User: The site on this 4Fe-4S Wbl-type domain-containing protein from Aquamicrobium defluvii mixes charged side chains, hydrophobic ones and exposed backbone. How can an antibody Fv complement all three?

Target: MFPVRRWPLTDLVWRQFETFDLVMELARVDMACAARMDGGKAMAEARRTCLHCQVRERCRSLLARGAHPGEVMAICPNAHFFAQCARMKDHGSAAPDGPR

Starting Fv: VH: EVKLHQSGAELVNPGASVKISCKAPGYDITDFRTEWVKQRPGHGLEWIGEIYLGFGTINYNEKFKDKATFTADTSSNTAYMQLSSLTSDDSAVYYCAKDDFVYWGQGTTVTVSS VL: DIELTQSPSSMYASLGERVTITCKASQDIMVYLNWFQQKPGKSPKTLIYHADQLADGVPSRFSGSGSGQDYSLIISSLEFEDMGIYYCLQNFNVPFTFGGGTKLELK

In silico complex, binder last:
Amino acid sequence: MFPVRRWPLTDLVWRQFETFDLVMELARVDMACAARMDGGKAMAEARRTCLHCQVRERCRSLLARGAHPGEVMAICPNAHFFAQCARMKDHGSAAPDGPR
Amino acid sequence: EVKLHQSGAELVNPGASVKISCKAPGYDITDFRTEWVKQRPGHGLEWIGEIYLGFGTINYNEKFKDKATFTADTSSNTAYMQLSSLTSDDSAVYYCAKDDFVYWGQGTTVTVSS
Amino acid sequence: DIELTQSPSSMYASLGERVTITCKASQDIMVYLNWFQQKPGKSPKTLIYHADQLADGVPSRFSGSGSGQDYSLIISSLEFEDMGIYYCLQNFNVPFTFGGGTKLELK
């Protein structure tokens, strides 16, 4: 899932936003869980961490080569955050009628 | 329907090599990852490895790194797996697969004469 | 390597019966689990990918569930054509690994 609302003027920032979204999709994160954690502060912090990531070129290289999720999670500073939201879906139960 | 087409059955002598081909008509092999799988009675299914043709990325299962070699030819749009130094343990059905194992080839039976 | 343990290894079931096959991974695989069916002499046919996504052309009586380390394949009402061997596969990390299979036979 890519943010495709406009042509980016600042390639680095847009590339890192795209990178974060690709990694989150790869980690199969429950978006509702991630968005609610700490009132949204956890997600904002995770995006800032990704913007300043010291391995962003390695991460993008892995993604560009179609690396598997375990390879990406091994280097991602947000791996623990993503895992928490995947695990939390057992407790937060999708709303009785919520999409999975 | 997506169909992967593999080369035909092989009957070979011990010590020889065999090269199995895999094609997905209508799809560019640089756009997808090709997976290779071995199946023997009593040993289940074993992942041999994969090749991602767009970047030349290759991952071998350690068990097969001295047995299997992956190549591809973009001009013929074909992926290949070569098995070397064949023994009776290499007698099996070999599959290719694509799109994270959603689509499978018909299989190639390799029989190594004893 | 990530081990997948399928249960049961074989079973008998009657037409119309609800069938459940389980697959347990040795670590969290983040729903990167496929289910496929193989009939004698045939190539595998993928039923479910990403734990719960029904593959194109697969009957809706098939469904998948699970997360983390624990996954299930469910056939809501068994039909004669469902006889065969069922396998799980993880594609979370290399080397990719398969479950030992579950042979489903008509009672």
């Amino acid at each position: 899932m890519f943010p495709v609302r406009r042509w980016p003027l600042t390639d680095l920032v847009w590339r890192q936003f795209e990178t974060f979204d690709l990694v989150m999709e790869l980690a199969r994160v429950d978006m509702a869980c991630a968005a609610r954690m700490d009132g949204g502060k956890a997600m904002a912090e995770a995006r800032r961490t990704c913007l300043h990531c010291q391995v962003r070129e390695r991460c993008r290289s892995l993604l560009a080569r179609g690396a598997h999720p375990g390879e990406v999670m091994a280097i991602c500073p947000n791996a623990h955050f993503f895992a928490q939201c995947a695990r939390m879906k057992d407790h937060g139960s999708a709303a009785p009628d919520g999409p999975r | 329907e997506v169909k992967l087409h593999q080369s035909g059955a092989e009957l070979v002598n011990p010590g020889a090599s065999v090269k199995i081909s895999c094609k997905a008509p209508g799809y560019d092999i640089t756009d997808f990852r090709t997976e290779w799988v071995k199946q023997r009675p009593g040993h289940g299914l074993e992942w041999i490895g994969e090749i991602y043709l767009g970047f030349g990325t290759i991952n071998y299962n350690e068990k097969f790194k001295d047995k299997a070699t992956f190549t591809a030819d973009t001009s013929s749009n074909t992926a290949y797996m070569q098995l070397s130094s064949l023994t009776s343990d290499d007698s099996a059905v070999y599959y290719c697969a694509k799109d994270d194992f959603v689509y499978w080839g018909q299989g190639t039976t390799v029989t190594v004469s004893s | 390597d990530i081990e997948l343990t399928q249960s049961p290894s074989s079973m008998y079931a009657s037409l119309g019966e609800r069938v459940t096959i389980t697959c347990k991974a040795s670590q969290d695989i983040m729903v990167y689990l496929n289910w496929f069916q193989q009939k004698p002499g045939k190539s595998p046919k993928t039923l479910i990918y990403h734990a719960d996504q029904l593959a194109d052309g697969v009957p809706s009586r098939f469904s998948g569930s699970g997360s983390g380390q624990d996954y299930s394949l469910i056939i809501s009402s068994l039909e004669f054509e469902d006889m065969g061997i069922y396998y799980c596969l993880q594609n979370f990390n290399v080397p990719f690994t398969f479950g030992g299979g579950t042979k489903l036979e008509l009672k």

Model: Substitutions let us probe that, but every structure and binding effect here is a model prediction, not an experimental finding. Numbering runs sequentially along each chain. Binder residues are marked heavy or light; the rest are the target's. Each step is compared with the parent sequence, the best so far.

User: Heavy F55 lies against A64 and R65, light H50 against R28, and light F96 against H68. Which way does heavy F55L + light H50N + light F96H push predicted binding?

Model: Nowhere much, by prediction, so the parent stays. In a shifted pose, heavy L55 keeps only R65, light N50 hydrogen-bonds to R28, and light H96 still meets H68. Gains and losses may cancel.

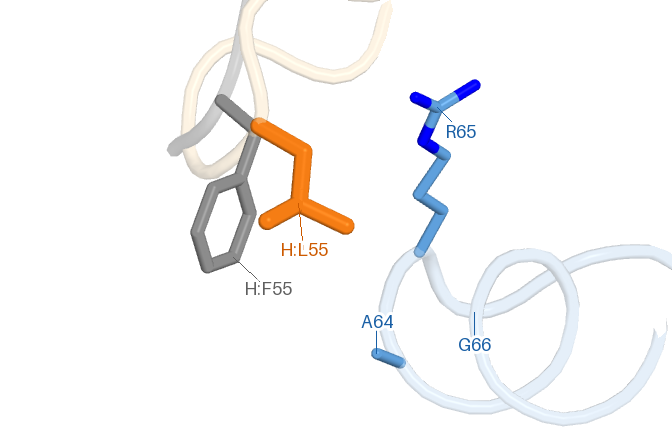
Heavy F55L near A64, R65 and G66, with the old binder overlaid on the new pose (old side chain gray, new orange, target residues blue). Here and below, any dashes link polar atoms that lie close in one sampled model; a bond that most other predictions lack is treated as absent in the text.

User: Light Q53 has no steady contact. Does modelled binding get worse or better with light Q53E?

Model: Better, the model predicts, and this becomes the parent. The new carboxylate forms a salt bridge with R28, probably the source of the gain. The pose also shifts, adding a hydrogen bond from heavy R33 to H68.

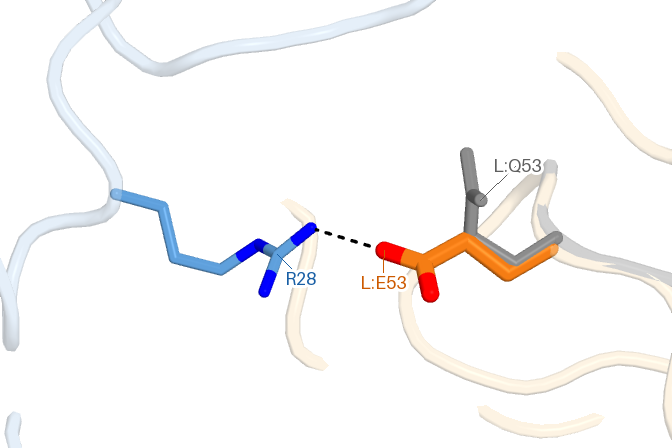
Light Q53E near R28, with the old binder overlaid on the new pose.

User: Light Y32, in CDR-L1, hydrogen-bonds to the L26 backbone and rests against R28 and P69. Is light Y32I predicted to bind less well?

Model: Yes, far weaker binding is predicted, and it is dropped. No reliable pose emerges. Branched isoleucine probably cannot replace a flat ring against arginine and proline.

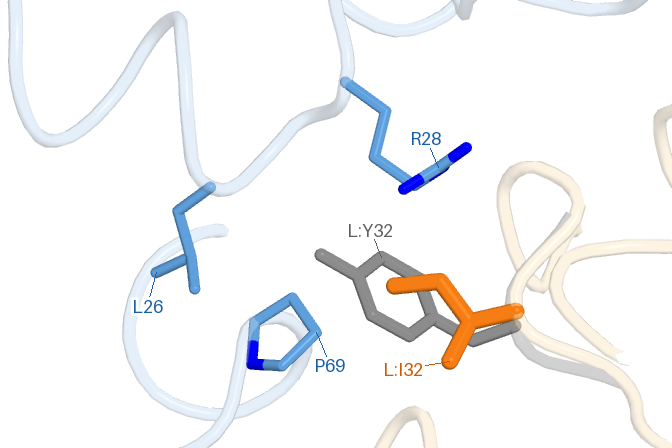
Light Y32I near L26, R28 and P69, overlaid on the parent's pose.

User: At that same tyrosine, would light Y32F make a stronger or weaker candidate?

Model: Stronger, as modelled, and it is kept. The hydrogen bond goes, but the pose shifts and the ring contacts A27 alongside R28 and P69. The ring seems to matter, while the hydroxyl may constrain its seating.

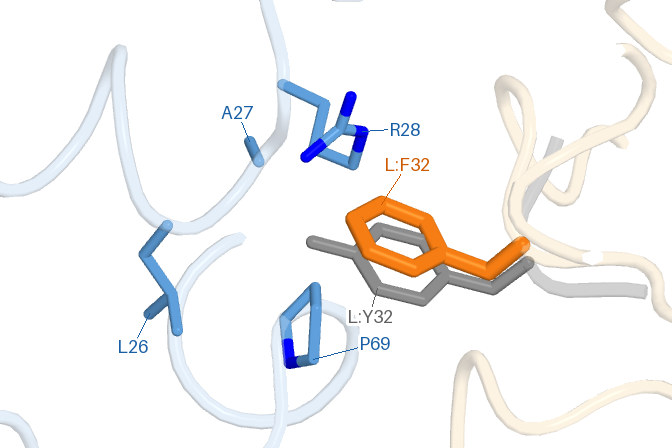
Light Y32F with L26, A27, R28 and P69.

User: In CDR-L3, light N91 grazes H68 and P69, light V94 grazes H68, and light F96 leans on H68. Where does light N91H + V94P + F96Y push computed binding?

Model: Sharply downward in the prediction, so the parent stands. Light Y96 gains a hydrogen bond to H68, but heavy E50 loses its packing there. Light H91 remains peripheral and light P94 only brushes E71. The hydroxyl or the rigid proline may disturb the arrangement around H68.

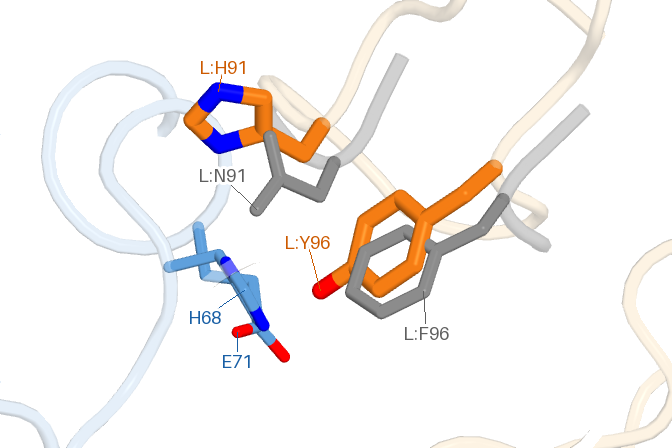
Light F96Y and N91H with H68 and E71.

User: Is predicted binding worse or better with light N91H alone, replacing that grazing asparagine?

Model: Most likely neither, by prediction, and it is not kept. Histidine also just skims H68 and P69. This points to light V94P, light F96Y or the combination behind the previous loss.

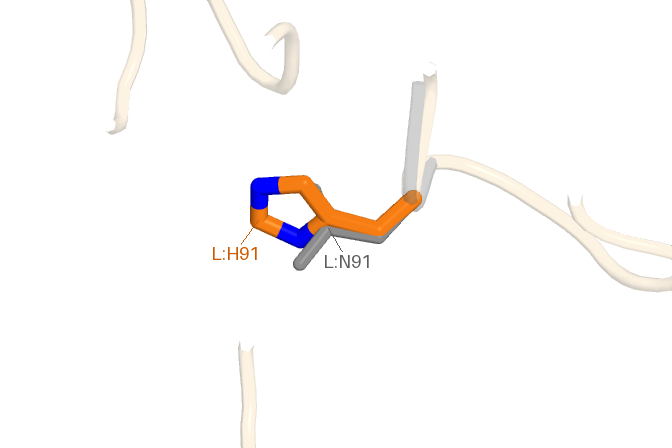
Light N91H, with no target residue close enough to draw.

User: Heavy R33, in CDR-H1, hydrogen-bonds to the G66 backbone and lies against H68. Is heavy R33S expected to bind less well?

Model: Yes, it is predicted to bind far less well and is discarded. The model cannot place it with confidence. Serine is presumably too short to reach that backbone or cover H68.

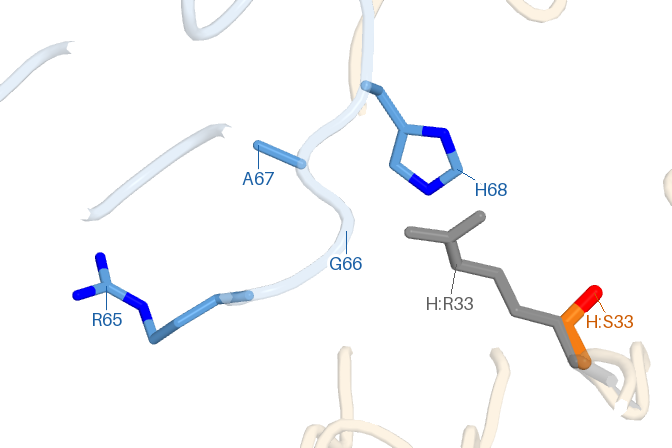
Heavy R33S near R65, G66, A67 and H68, overlaid on the parent's pose.

User: Light F32 contacts A27, R28 and P69. Light F92 covers P69, G70 and M73, with a backbone hydrogen bond to G70, which light N93 also touches. Is light F32N + F92R + N93A a stronger or weaker candidate?

Model: Much weaker, the prediction suggests, with no dependable pose, so the parent remains. Losing both rings around P69 is a plausible cause, though the substitutions cannot be separated.

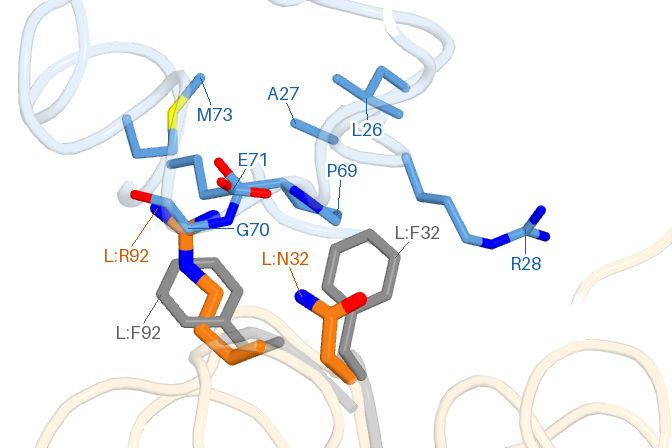
Light F92R and F32N near R28, P69, G70 and M73, overlaid on the parent's pose.

User: Heavy E50, in CDR-H2, hydrogen-bonds to and contacts H68, while those two phenylalanines flank P69. In which direction does heavy E50D + light F32S + light F92L push modelled binding?

Model: Steeply downward, as computed, and it is set aside, again without a trustworthy pose. Both rings are gone, and the shorter aspartate may miss H68; any of these could contribute.

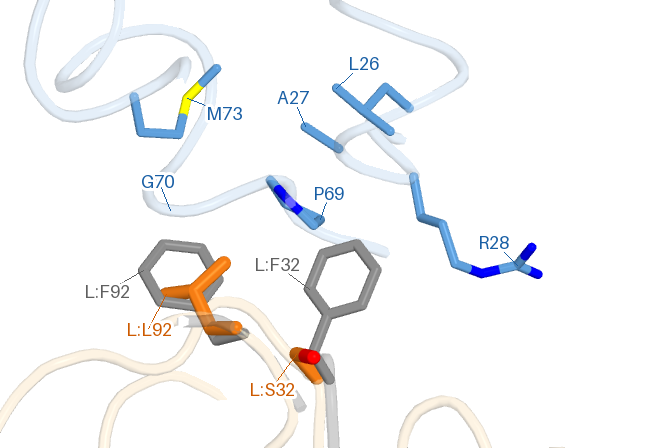
Light F92L and F32S near R28, P69, G70 and M73, overlaid on the parent's pose.

User: Heavy F55 spans A64, R65 and G66, light A55 has no steady contact, and light N91 remains marginal. Worse or better with heavy F55K + light A55K + light N91H?

Model: Better, in the model, and all three carry forward. Heavy K55 touches only R65, light K55 makes no lasting contact, and light H91 stays marginal. The pose shifts, bringing heavy Y52 onto G66, but the contacts do not clearly explain the gain.

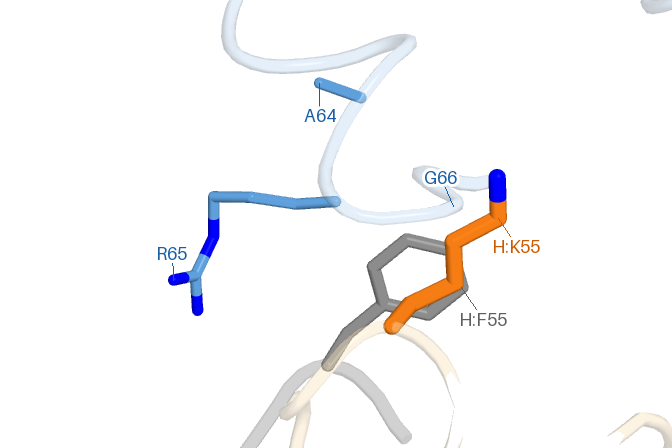
Heavy F55K with A64, R65 and G66.

User: Light F32 sits on A27, R28 and P69, light E53 pairs with R28 and R87, and light H91 skims H68 and P69. Is light F32Y + E53Q + H91N expected to bind less well?

Model: Yes, much weaker binding is predicted, so the parent holds. Light Y32 regains its bond to L26, but light Q53 forms neither salt bridge, and heavy Y52 leaves G66. Light N91 stays peripheral. Undoing two individually favorable substitutions probably explains the drop.

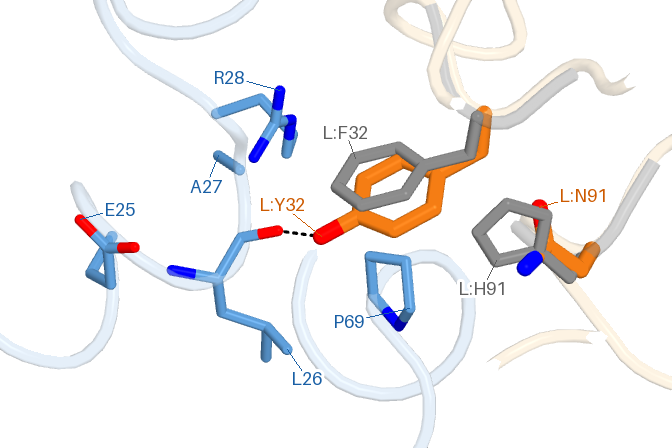
Light F32Y and H91N with L26, A27, R28 and P69.

User: Heavy K55 touches R65, framework residue light Y49 brushes R100, and light D56 brushes P99. Is heavy K55L + light Y49W + light D56K a stronger or weaker candidate?

Model: Far weaker, by prediction, and it is not adopted. In a shifted pose, heavy L55 meets R65 and G66, light W49 contacts R28, A86, R87 and M88, and light K56 reaches G92. Heavy T57 loses its hydrogen bond to the R65 backbone. The added packing may not repay that loss or a charge reversal near the target's arginines.

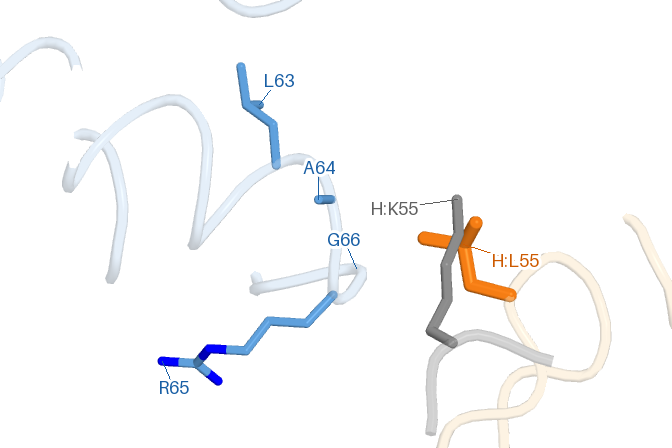
Heavy K55L with L63, A64, R65 and G66.

User: Heavy R33 hydrogen-bonds to both the G66 backbone and H68, and lies against the latter. Which way does heavy R33N push predicted binding?

Model: Downward, as modelled, so arginine stays. Asparagine hardly reaches H68 and makes neither bond, while light M30 loses F82. As with serine, a short polar side chain seems unable to span the gap.

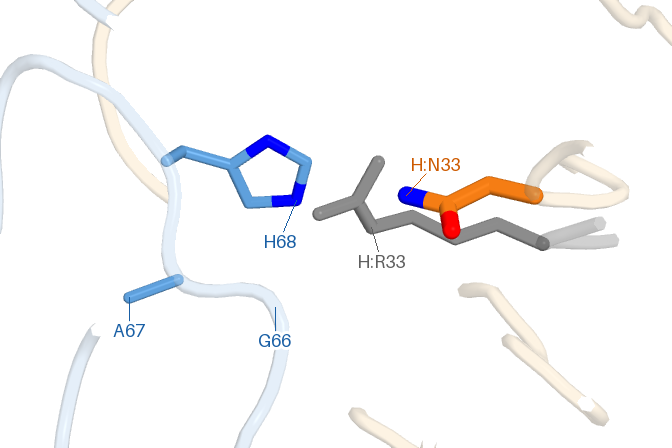
Heavy R33N with G66, A67 and H68.

User: Light Y49 grazes R100, light F92 covers P69, G70 and M73, and light F96 meets H68. Is computed binding worse or better with light Y49F + F92Y + F96N?

Model: Neither, the model suggests, and the parent is unchanged. Light F49 settles against R100, and light Y92 preserves the old contacts. Light N96 largely leaves H68, but light H91 and V94 engage it, perhaps compensating.

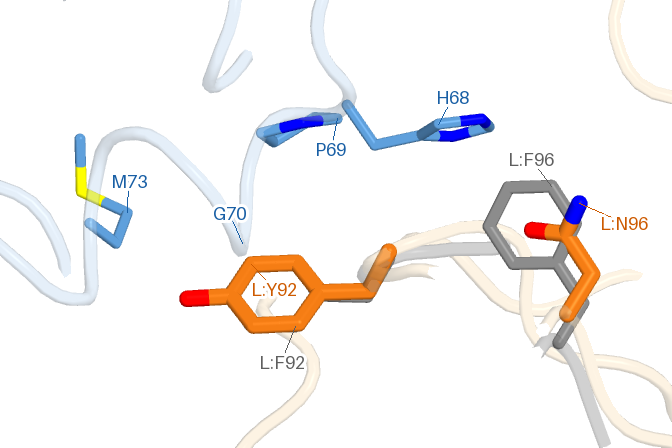
Light F92Y and F96N with H68, P69, G70 and M73.

User: Heavy F32 and heavy D100 lack steady contacts, and light N93 touches G70. Is heavy F32K + heavy D100E + light N93R predicted to bind less well?

Model: No, better binding is predicted, and all three are kept. Heavy E100, in CDR-H3, forms a salt bridge with R100, light R93 stays on G70, and heavy K32 has no stable contact. Light Y49 and H50 pick up D97, and light V94 gains a backbone hydrogen bond with E71. Glutamate's extra reach may help, though its effect is not isolated.

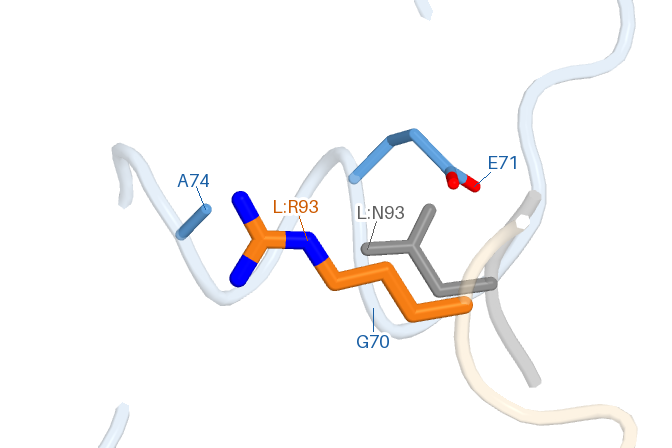
Light N93R with G70, E71 and A74.

User: Which design is best overall?

Model: This one, predicted to bind far better than the start, with a confidently modelled interface. It carries heavy F32K + F55K + D100E and light Y32F + Q53E + A55K + N91H + N93R.

Final Fv: VH: EVKLHQSGAELVNPGASVKISCKAPGYDITDKRTEWVKQRPGHGLEWIGEIYLGKGTINYNEKFKDKATFTADTSSNTAYMQLSSLTSDDSAVYYCAKDEFVYWGQGTTVTVSS VL: DIELTQSPSSMYASLGERVTITCKASQDIMVFLNWFQQKPGKSPKTLIYHADELKDGVPSRFSGSGSGQDYSLIISSLEFEDMGIYYCLQHFRVPFTFGGGTKLELK

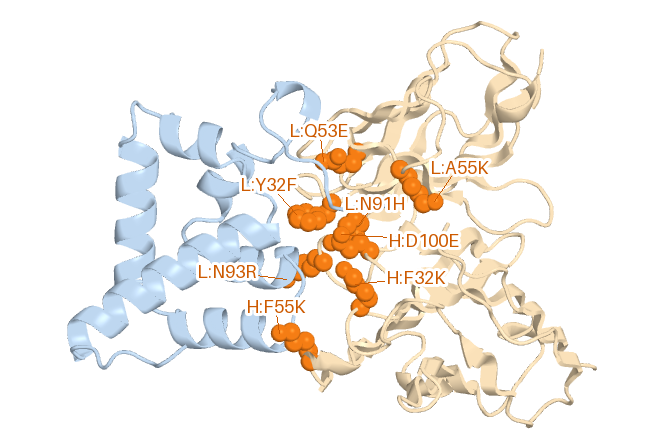
The final complex, target pale blue and binder pale orange, with side chains that differ from the start as orange spheres.

User: What does this target want from a binder?

Model: The predictions favor aromatic rings around P69: phenylalanine at light 32, and phenylalanine or perhaps tyrosine at light 92. They favor long polar side chains at H68, with heavy R33 also reaching the G66 backbone and heavy E50 alongside, though the latter is never varied alone. They also favor acids facing the target's arginines: light E53 at R28 and, less certainly, heavy E100 at R100.

They argue against shortening heavy R33, removing the ring at light 32, or combining light V94P with F96Y. Extra hydrogen bonds or packing do not ensure better predicted binding, especially when existing contacts are lost.